# Antibody substitutions at the surface of toxin RelG

RelG is the toxin of a bacterial toxin–antitoxin system. The site considered here spans helices and a neighboring strand, with hydrophobic side chains lying among charged ones.

Target sequence: MAWRAELSPRALKQLSKLDKPTARRIIDYLRETASGEDPRSRGKGLTGNLAGLWRYRVGNYRIIASIEDDELLILAINIDHRSRIYR

Starting antibody Fv, with its heavy-chain and light-chain variable domains: VH: QVQLQQSGPRLVRPSQTLSLTCAISGDSINKRSVSWSWIRQSPSRGLEWLGRTYAGYRRVDDYAVSVKSRITVNPDTSRNQFTLQLNSVTPEDTALYYCARGYFSNLTIHQVFDYWGQGTLVTVSS VL: QSALTQPASVSGSPGQSITISCTGTSSDFGYYNSVSWYQQHPDKAPKVLLYEVSKRASGVSSRFSGSKSGNTASLTISGLQAEDQADYHCSSTEFFIINVFGGGTKLTVL

In silico complex, binder last:
Amino acid sequence: MAWRAELSPRALKQLSKLDKPTARRIIDYLRETASGEDPRSRGKGLTGNLAGLWRYRVGNYRIIASIEDDELLILAINIDHRSRIYR
Amino acid sequence: QVQLQQSGPRLVRPSQTLSLTCAISGDSINKRSVSWSWIRQSPSRGLEWLGRTYAGYRRVDDYAVSVKSRITVNPDTSRNQFTLQLNSVTPEDTALYYCARGYFSNLTIHQVFDYWGQGTLVTVSS
Amino acid sequence: QSALTQPASVSGSPGQSITISCTGTSSDFGYYNSVSWYQQHPDKAPKVLLYEVSKRASGVSSRFSGSKSGNTASLTISGLQAEDQADYHCSSTEFFIINVFGGGTKLTVL
Repeated sequence: MAWRAELSPRALKQLSKLDKPTARRIIDYLRETASGEDPRSRGKGLTGNLAGLWRYRVGNYRIIASIEDDELLILAINIDHRSRIYR
Repeated sequence: QVQLQQSGPRLVRPSQTLSLTCAISGDSINKRSVSWSWIRQSPSRGLEWLGRTYAGYRRVDDYAVSVKSRITVNPDTSRNQFTLQLNSVTPEDTALYYCARGYFSNLTIHQVFDYWGQGTLVTVSS
Repeated sequence: QSALTQPASVSGSPGQSITISCTGTSSDFGYYNSVSWYQQHPDKAPKVLLYEVSKRASGVSSRFSGSKSGNTASLTISGLQAEDQADYHCSSTEFFIINVFGGGTKLTVL
């Protein structure tokens, strides 16, 4: 049983604005997570108005994902700098 | 059974706007995970991707640098079609124009065009 | 600006194998499996043959295979047939969102 990962159009556009090493780290992280048996073995489930979504961290970035069990899909929907309140 | 049917004028004068339409059957323009692109082909430039739209809940559009200031790709969800508008055309915009469906391939960061329209040869001439 | 470089033409005889190259200059081209190949017969729209370097699209013969080493991707057609005579285009992505194509290769079957 093999998981796959994809980027939403928004996440892809966010990724395109990052420096290449950071973008590669995020892509590699998502591939590694999809290659495992349990996409929830990393990261943390979200609550509140983001309930049902999952969060991964790569360096200074958070990846918000929808884990779609029926399709074995990890869909990255948002990639955000964890220090958006930090300068 | 996905089919893309193109329509629009074949002759456009310089400085005018080129407008083409692509009607989709056998698929929904709002389908998640696909995008809708315009691609043109000329002897001097070969195949050239122009732009795409992701229709659906939150629209995202991407455009090639070479045409970004002049191009708009608009979805029409009620008619299950999308359009190309290319402003201020010159004879260098003469080409065979295709619409195409783009599909992501598992984090390869590349869209694969799996369905194409029949093509519309547009001549820009006075 | 960013070009994928393909030979302008290649030729082969029925039954032989031929290879068409596609060379990119971006480090992302070498790093990602972001290469697709299209076949285009005269007066027809392109048709996808391969994606993710080597995966065949539905209905595509196993005579078509693909590979990539460093910044060069290759399409190989084995058991060459007359109907393989067409133009072949490679495609990839720059800056994560810009699709690009090679200049195309005309294959002649002698």

Residues are numbered sequentially along each chain, not by an antibody numbering scheme. All structures and binding effects were computed, and none was tested experimentally. Each trial altered the running best, initially the starting design, and its substitutions were carried forward only if predicted binding improved.

## 1. Heavy-chain position 107

The substitution was L to F at position 107, in heavy-chain CDR-H3. Leucine had nestled against target A5, E6, L7, L30 and R31, with its backbone hydrogen-bonded to R31. Per the model, phenylalanine probably lowered affinity sharply. The variant could not be placed reliably on RelG, perhaps because a rigid ring did not fit the space leucine had filled.

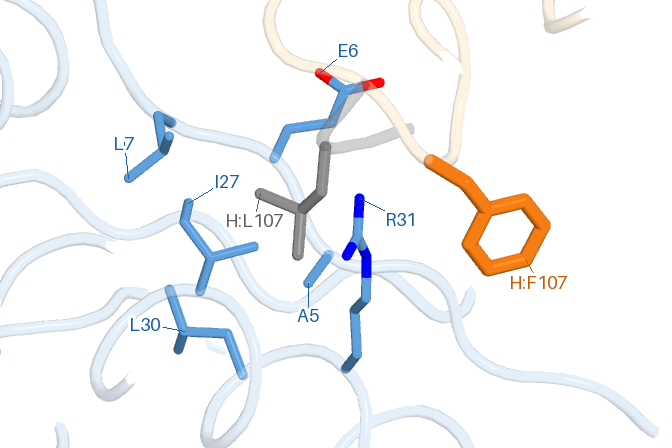
Heavy-chain L (gray) to F (orange) at position 107, overlaid on the earlier pose, with target A5, E6, L7, I27, L30 and R31 in blue. Only one of the repeated predictions is pictured each time, with dashes for its possible hydrogen bonds; some don't hold up in repeat predictions, and the text doesn't count them.

## 2. Light-chain position 32

This trial changed Y to D at position 32, in light-chain CDR-L1, where tyrosine had touched target I27. The variant was predicted to roughly preserve affinity and was not kept. Aspartate formed a salt bridge with target R31, which may have offset the lost hydrophobic contact.

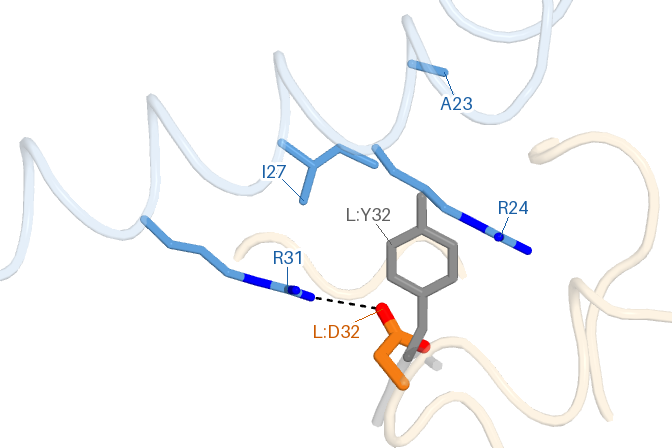
Light-chain Y to D at position 32, with target A23, R24, I27 and R31.

## 3. Light-chain positions 26 and 28

The light-chain substitutions were S to N at position 26 and D to L at position 28. Serine had grazed target K20, while aspartate had formed salt bridges with K20 and R24. Predicted affinity stood below that of the running best. No dependable binding arrangement emerged. Losing an acid beside basic residues was a plausible cause, although neither substitution was isolated.

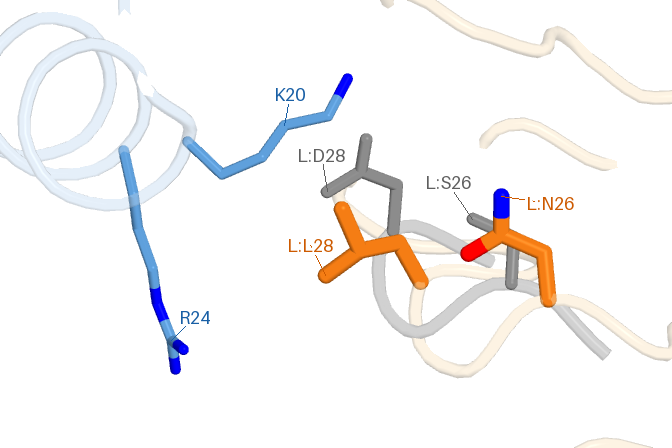
Light-chain S to N at position 26 and D to L at position 28, with target K20 and R24.

## 4. Heavy-chain position 107

The heavy-chain substitution L to R at position 107 replaced the leucine lying between the target's strand and its helical L30 and R31. Versus the running best, this variant was predicted to be a far weaker binder. Its placement was uncertain, but a long, charged side chain probably suited this largely hydrophobic spot poorly.

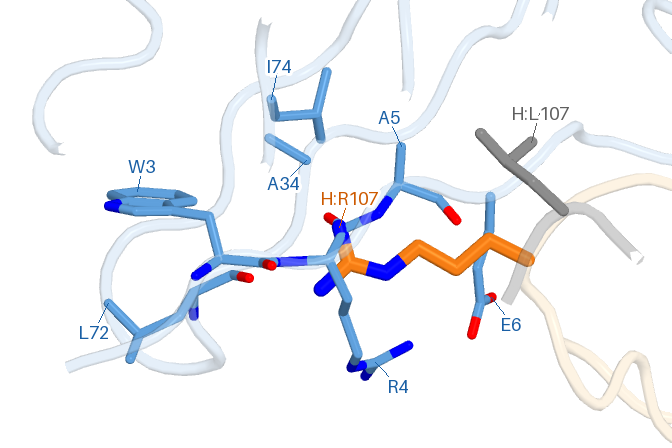
Heavy-chain L to R at position 107, overlaid on the earlier pose, with target residues including W3, A5, A34 and I74.

## 5. Light-chain position 31

The substitution was Y to F at light-chain position 31. Tyrosine had rested against target R24 and hydrogen-bonded to target D28. The computed effect on binding was about neutral, so tyrosine stayed. Phenylalanine kept the R24 contact, and light-chain Y32 took up a bond to target D28, suggesting that the lost hydroxyl was replaceable.

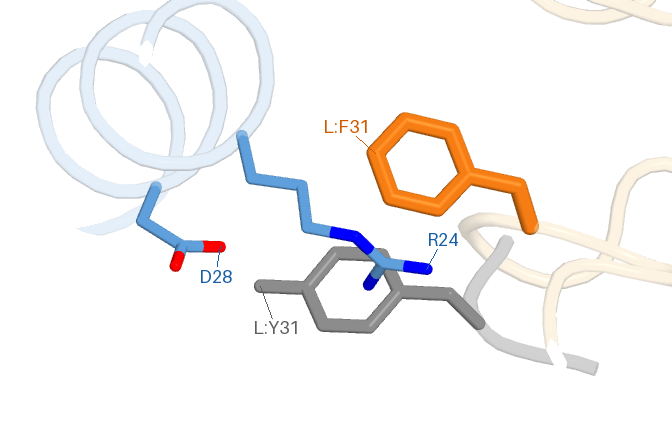
Light-chain Y to F at position 31, with target R24 and D28.

## 6. Heavy-chain position 104

This trial changed F to R at position 104, in heavy-chain CDR-H3, where the ring had touched target L12. With arginine, predicted binding came out stronger, and the variant became the running best. Arginine kept the L12 contact and hydrogen-bonded to the backbone of target L7. Its hydrocarbon stem and polar tip probably suited a spot offering both kinds of partner.

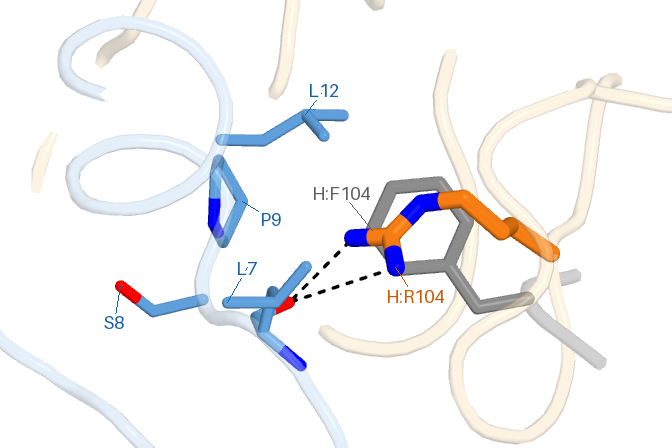
Heavy-chain F to R at position 104, with target L7, S8, P9 and L12.

## 7. Heavy-chain position 33 and light-chain position 96

Heavy-chain S to R at position 33, in CDR-H1, accompanied light-chain F to L at position 96, in CDR-L3. Serine had made no lasting contact, while phenylalanine had touched target L12, S16, A23 and I27. Per the model, the pair probably boosted affinity, and both were carried forward.

Arginine formed salt bridges with target E6 and E71, despite the like charge of target R4 nearby, and heavy-chain R32 paired with target E68. Leucine traded target A23 for L15. Better charge matching may have helped, but this trial could not divide the credit.

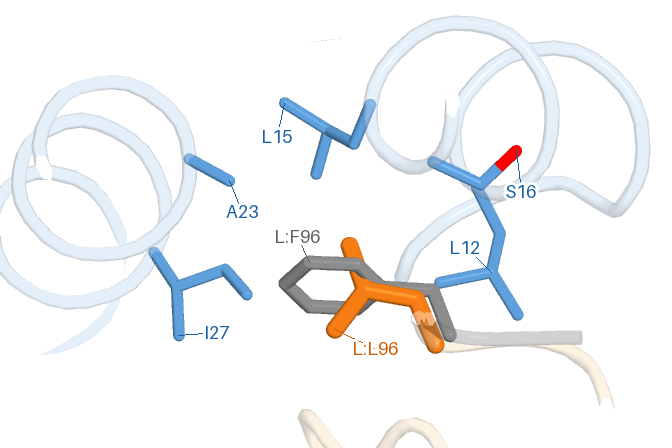
Light-chain F to L at position 96, with target L12, L15, S16, A23 and I27.

## 8. Heavy-chain position 33 and light-chain position 31

Heavy-chain R to G at position 33 came with light-chain Y to F at position 31. Arginine had paired with target E6 and E71, and tyrosine had contacted target R24 and D28. The variant was modelled as affinity-lowering. Glycine made no stable contact, while phenylalanine stayed against R24. Because the light-chain substitution had been about neutral in trial 5, the lost salt bridges were the likelier cause.

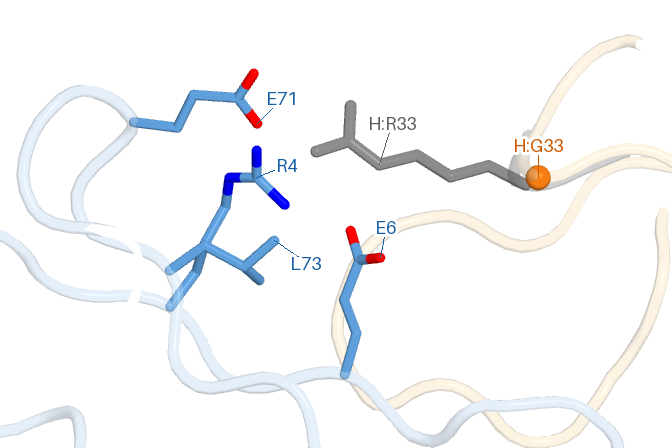
Heavy-chain R to G at position 33, with target R4, E6, E71 and L73.

## 9. Heavy-chain position 60 and light-chain position 96

The substitutions were heavy-chain V to F at position 60, in CDR-H2, and light-chain L to V at position 96. V60 had touched target P9, and L96 had met target L12, L15, S16 and I27. Predicted affinity stood far below that of the running best. Phenylalanine reached target R10 as well as P9, while the shorter valine lost I27. Crowding at one position or underfilling at the other could have been responsible.

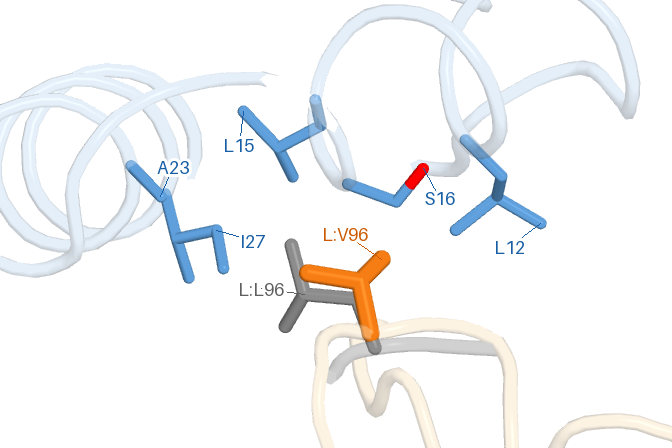
Light-chain L to V at position 96, with target L12, L15, S16, A23 and I27.

## 10. Light-chain positions 26 and 31

This trial combined light-chain S to W at position 26 and Y to E at position 31. Serine had hydrogen-bonded to target K20, and tyrosine had engaged target R24 and D28. Versus the running best, the variant was the weaker binder in the model. Glutamate formed a salt bridge with R24, but tryptophan found no steady partner and light-chain S27 lost its bond to R24. The new charge pair apparently could not cover the combined losses.

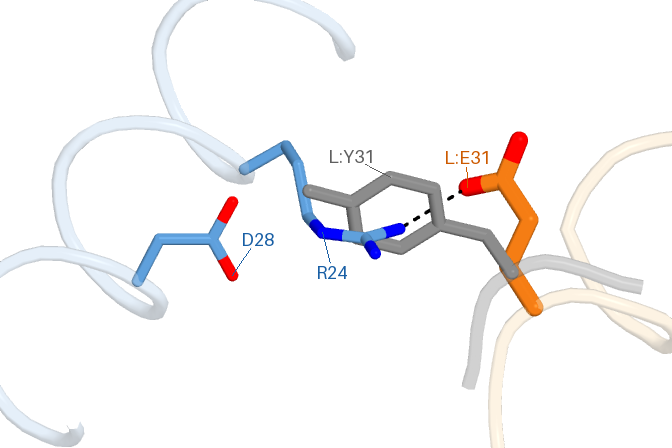
Light-chain Y to E at position 31, with target R24 and D28.

## 11. Heavy-chain position 104

The substitution was R to G at heavy-chain position 104, where arginine had touched target L12 and bonded to the L7 backbone. The predicted effect on binding was roughly neutral, and arginine was retained. Glycine made no persistent contact. Heavy-chain L107 lost some packing but bonded through its own backbone to that of target L7, possibly compensating for the missing arginine.

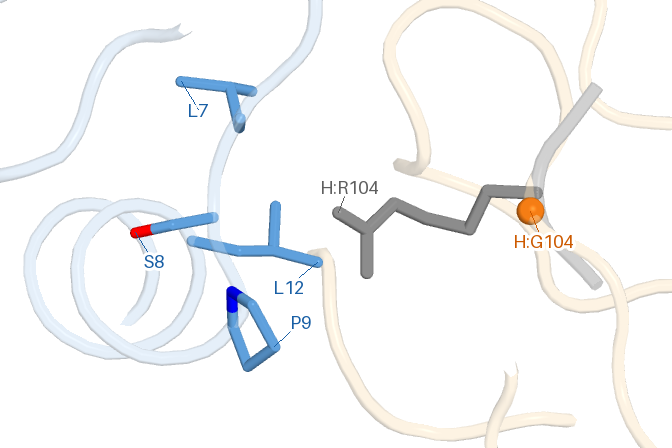
Heavy-chain R to G at position 104, with target L7, S8, P9 and L12.

## 12. Heavy-chain position 61

This trial changed D to G at position 61, in heavy-chain CDR-H2, where the backbone had hydrogen-bonded to target K13. With glycine, predicted binding came out much weaker than for the running best. That bond survived, so the direct contact did not explain the result. Glycine may have loosened the loop; elsewhere, heavy-chain R104 lost touch with target L12.

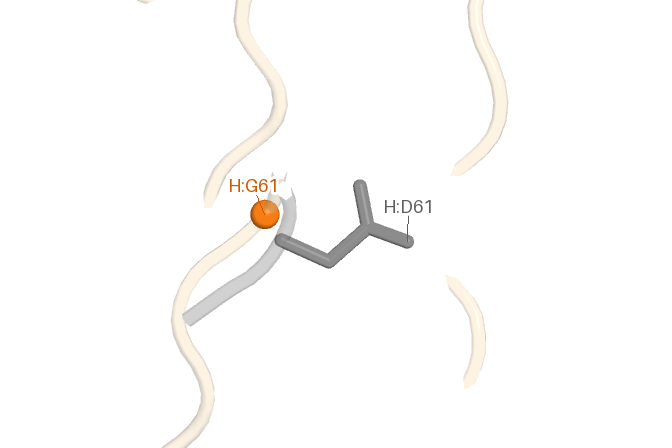
Heavy-chain D to G at position 61, with no target residue near enough to draw.

## 13. Light-chain position 31

The light-chain substitution Y to N at position 31 replaced the tyrosine contacting target R24 and D28. Per the model, it probably lowered affinity. Asparagine still touched R24 and bonded to it through its backbone, but the bond to target D28 disappeared and neighboring light-chain contacts thinned. Since phenylalanine had been tolerated, the aromatic ring seemed to be the useful feature.

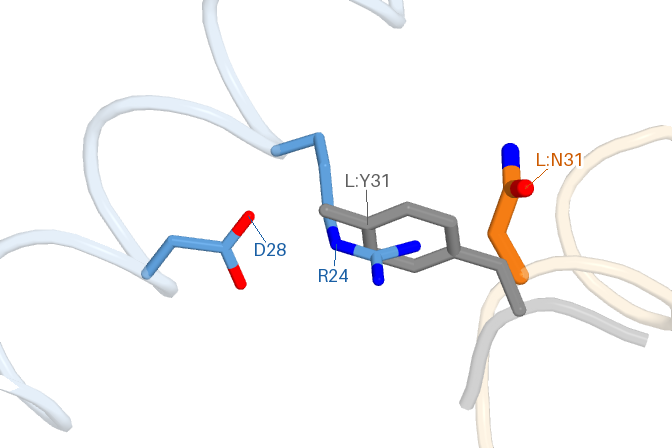
Light-chain Y to N at position 31, with target R24 and D28.

## 14. Heavy-chain position 104 and light-chain position 96

Heavy-chain R to Y at position 104 was paired with light-chain L to F at position 96. Arginine had engaged target L7 and L12, and leucine had touched target L12, L15, S16 and I27. The variant was predicted to be affinity-lowering. Tyrosine leaned on L7 without the backbone bond or L12 contact, whereas phenylalanine kept leucine's partners and added target A23. This pointed tentatively to the heavy-chain substitution.

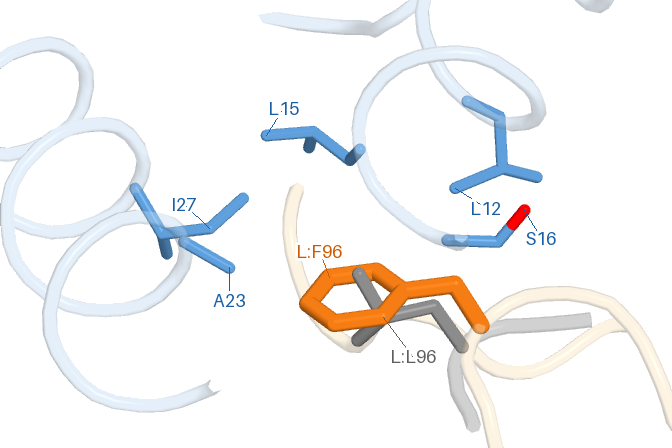
Light-chain L to F at position 96, with target L12, L15, S16, A23 and I27.

## 15. Light-chain position 28

The substitution was D to T at light-chain position 28, where aspartate had formed salt bridges with target K20 and R24. Computed affinity stood below that of the running best. Threonine held neither partner, and light-chain S27 lost its bond to R24. Consistent with trial 3, this basic patch appeared to favor a negative charge.

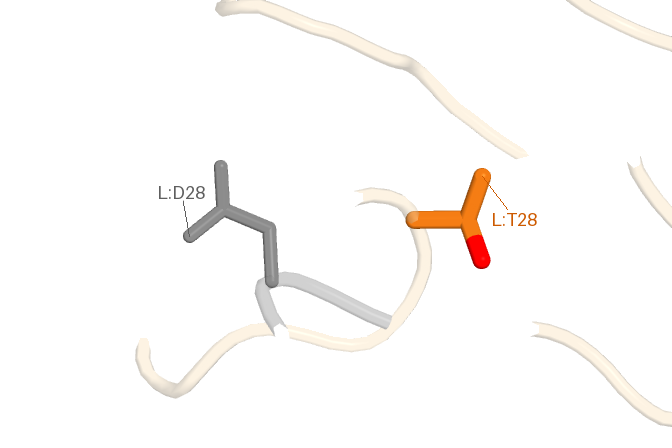
Light-chain D to T at position 28, with the earlier binder overlaid on the new pose and no target residue near enough to draw.

## 16. Heavy-chain position 106

This trial changed N to G at position 106, in heavy-chain CDR-H3, where asparagine had only brushed target A5 and E6. Versus the running best, the variant was predicted to be the stronger binder and was carried forward. Glycine's backbone hydrogen-bonded to target E6 and to the backbone of L7, and heavy-chain R104 gained packing against L7, although heavy-chain R33 lost target E71. Glycine's small size and flexibility probably let the loop settle against the strand.

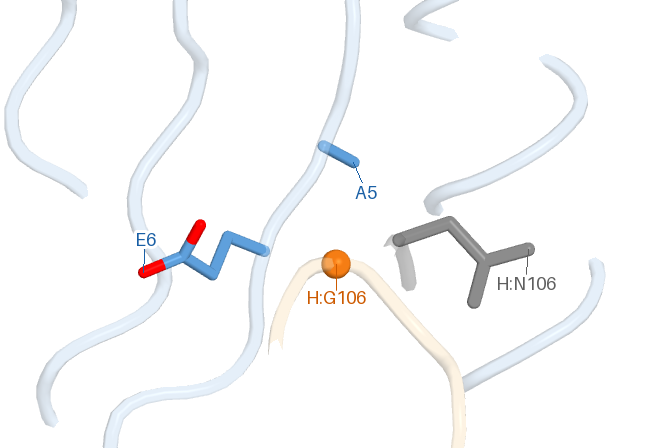
Heavy-chain N to G at position 106, with target A5 and E6.

## 17. Light-chain positions 31 and 96

The light-chain substitutions were Y to F at position 31 and L to F at position 96. Tyrosine had contacted target R24 and D28, and leucine had touched target L12, L15 and S16. The modelled effect on binding was about neutral, so neither was kept. Light-chain F31 stayed against R24, Y32 took over the bond to target D28, and F96 added target A23. Gains may have balanced the bonds lost by light-chain S26 and S27.

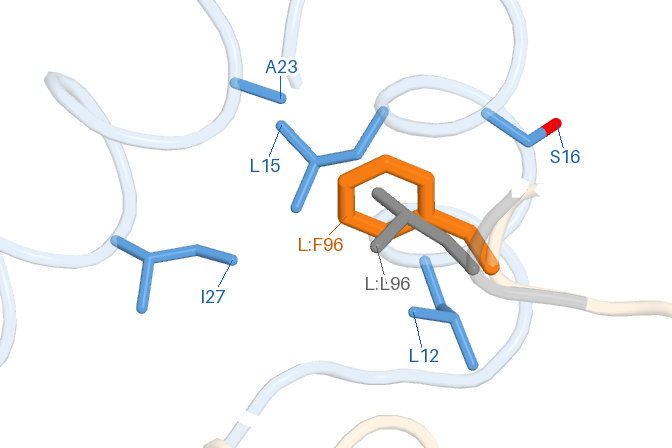
Light-chain L to F at position 96, with target L12, L15, S16, A23 and I27.

## 18. Heavy-chain position 104

The substitution was R to Q at heavy-chain position 104. Arginine had lain against target L7 and L12 and bonded to the L7 backbone. With glutamine, predicted binding came out far weaker than for the running best. Glutamine only skimmed target E6, L7 and L12, and heavy-chain G106 also lost its bond to L7. Unlike in trial 11, no replacement bond appeared, which may explain the different outcome.

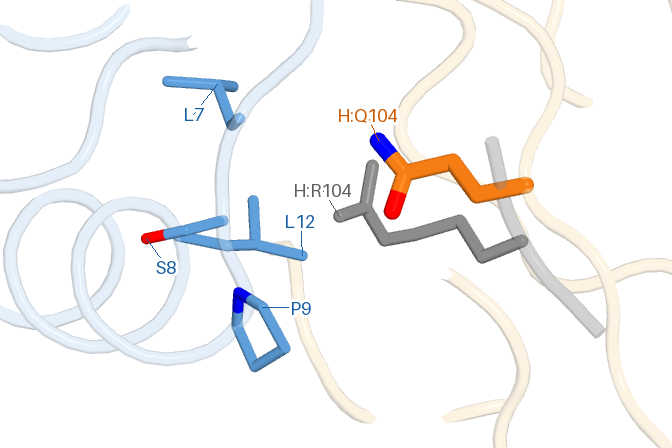
Heavy-chain R to Q at position 104, with target L7, S8, P9 and L12.

## What the predictions favored

The best design came from trial 16 and was predicted to bind far better than the start. It carried heavy-chain R33, R104 and G106 and light-chain L96.

Final sequence: VH: QVQLQQSGPRLVRPSQTLSLTCAISGDSINKRRVSWSWIRQSPSRGLEWLGRTYAGYRRVDDYAVSVKSRITVNPDTSRNQFTLQLNSVTPEDTALYYCARGYRSGLTIHQVFDYWGQGTLVTVSS VL: QSALTQPASVSGSPGQSITISCTGTSSDFGYYNSVSWYQQHPDKAPKVLLYEVSKRASGVSSRFSGSKSGNTASLTISGLQAEDQADYHCSSTEFLIINVFGGGTKLTVL

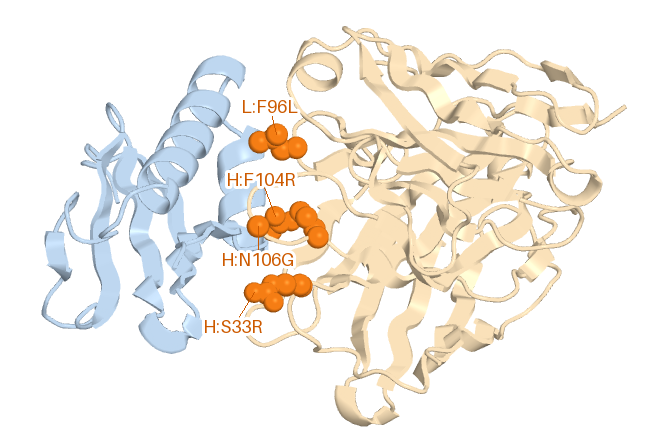
The final complex, with RelG pale blue, the antibody pale orange and side chains that differ from the start as orange spheres.

Along the target's strand, the predictions favored hydrogen bonding to the L7 backbone, supplied by heavy-chain R104 and G106, with leucine at heavy-chain position 107 filling the adjoining hydrophobic space. Arginine at heavy-chain position 33 appeared to suit the acidic patch around target E6, although it was never varied alone.

Along the helices, they favored an acid at light-chain position 28 facing target K20 and R24, an aromatic ring at light-chain position 31, and probably leucine or phenylalanine at light-chain position 96 against target L12 and L15.

They argued against phenylalanine or arginine at heavy-chain position 107, glutamine at 104 and glycine at 61, and against removing the light-chain charge at position 28 or ring at position 31.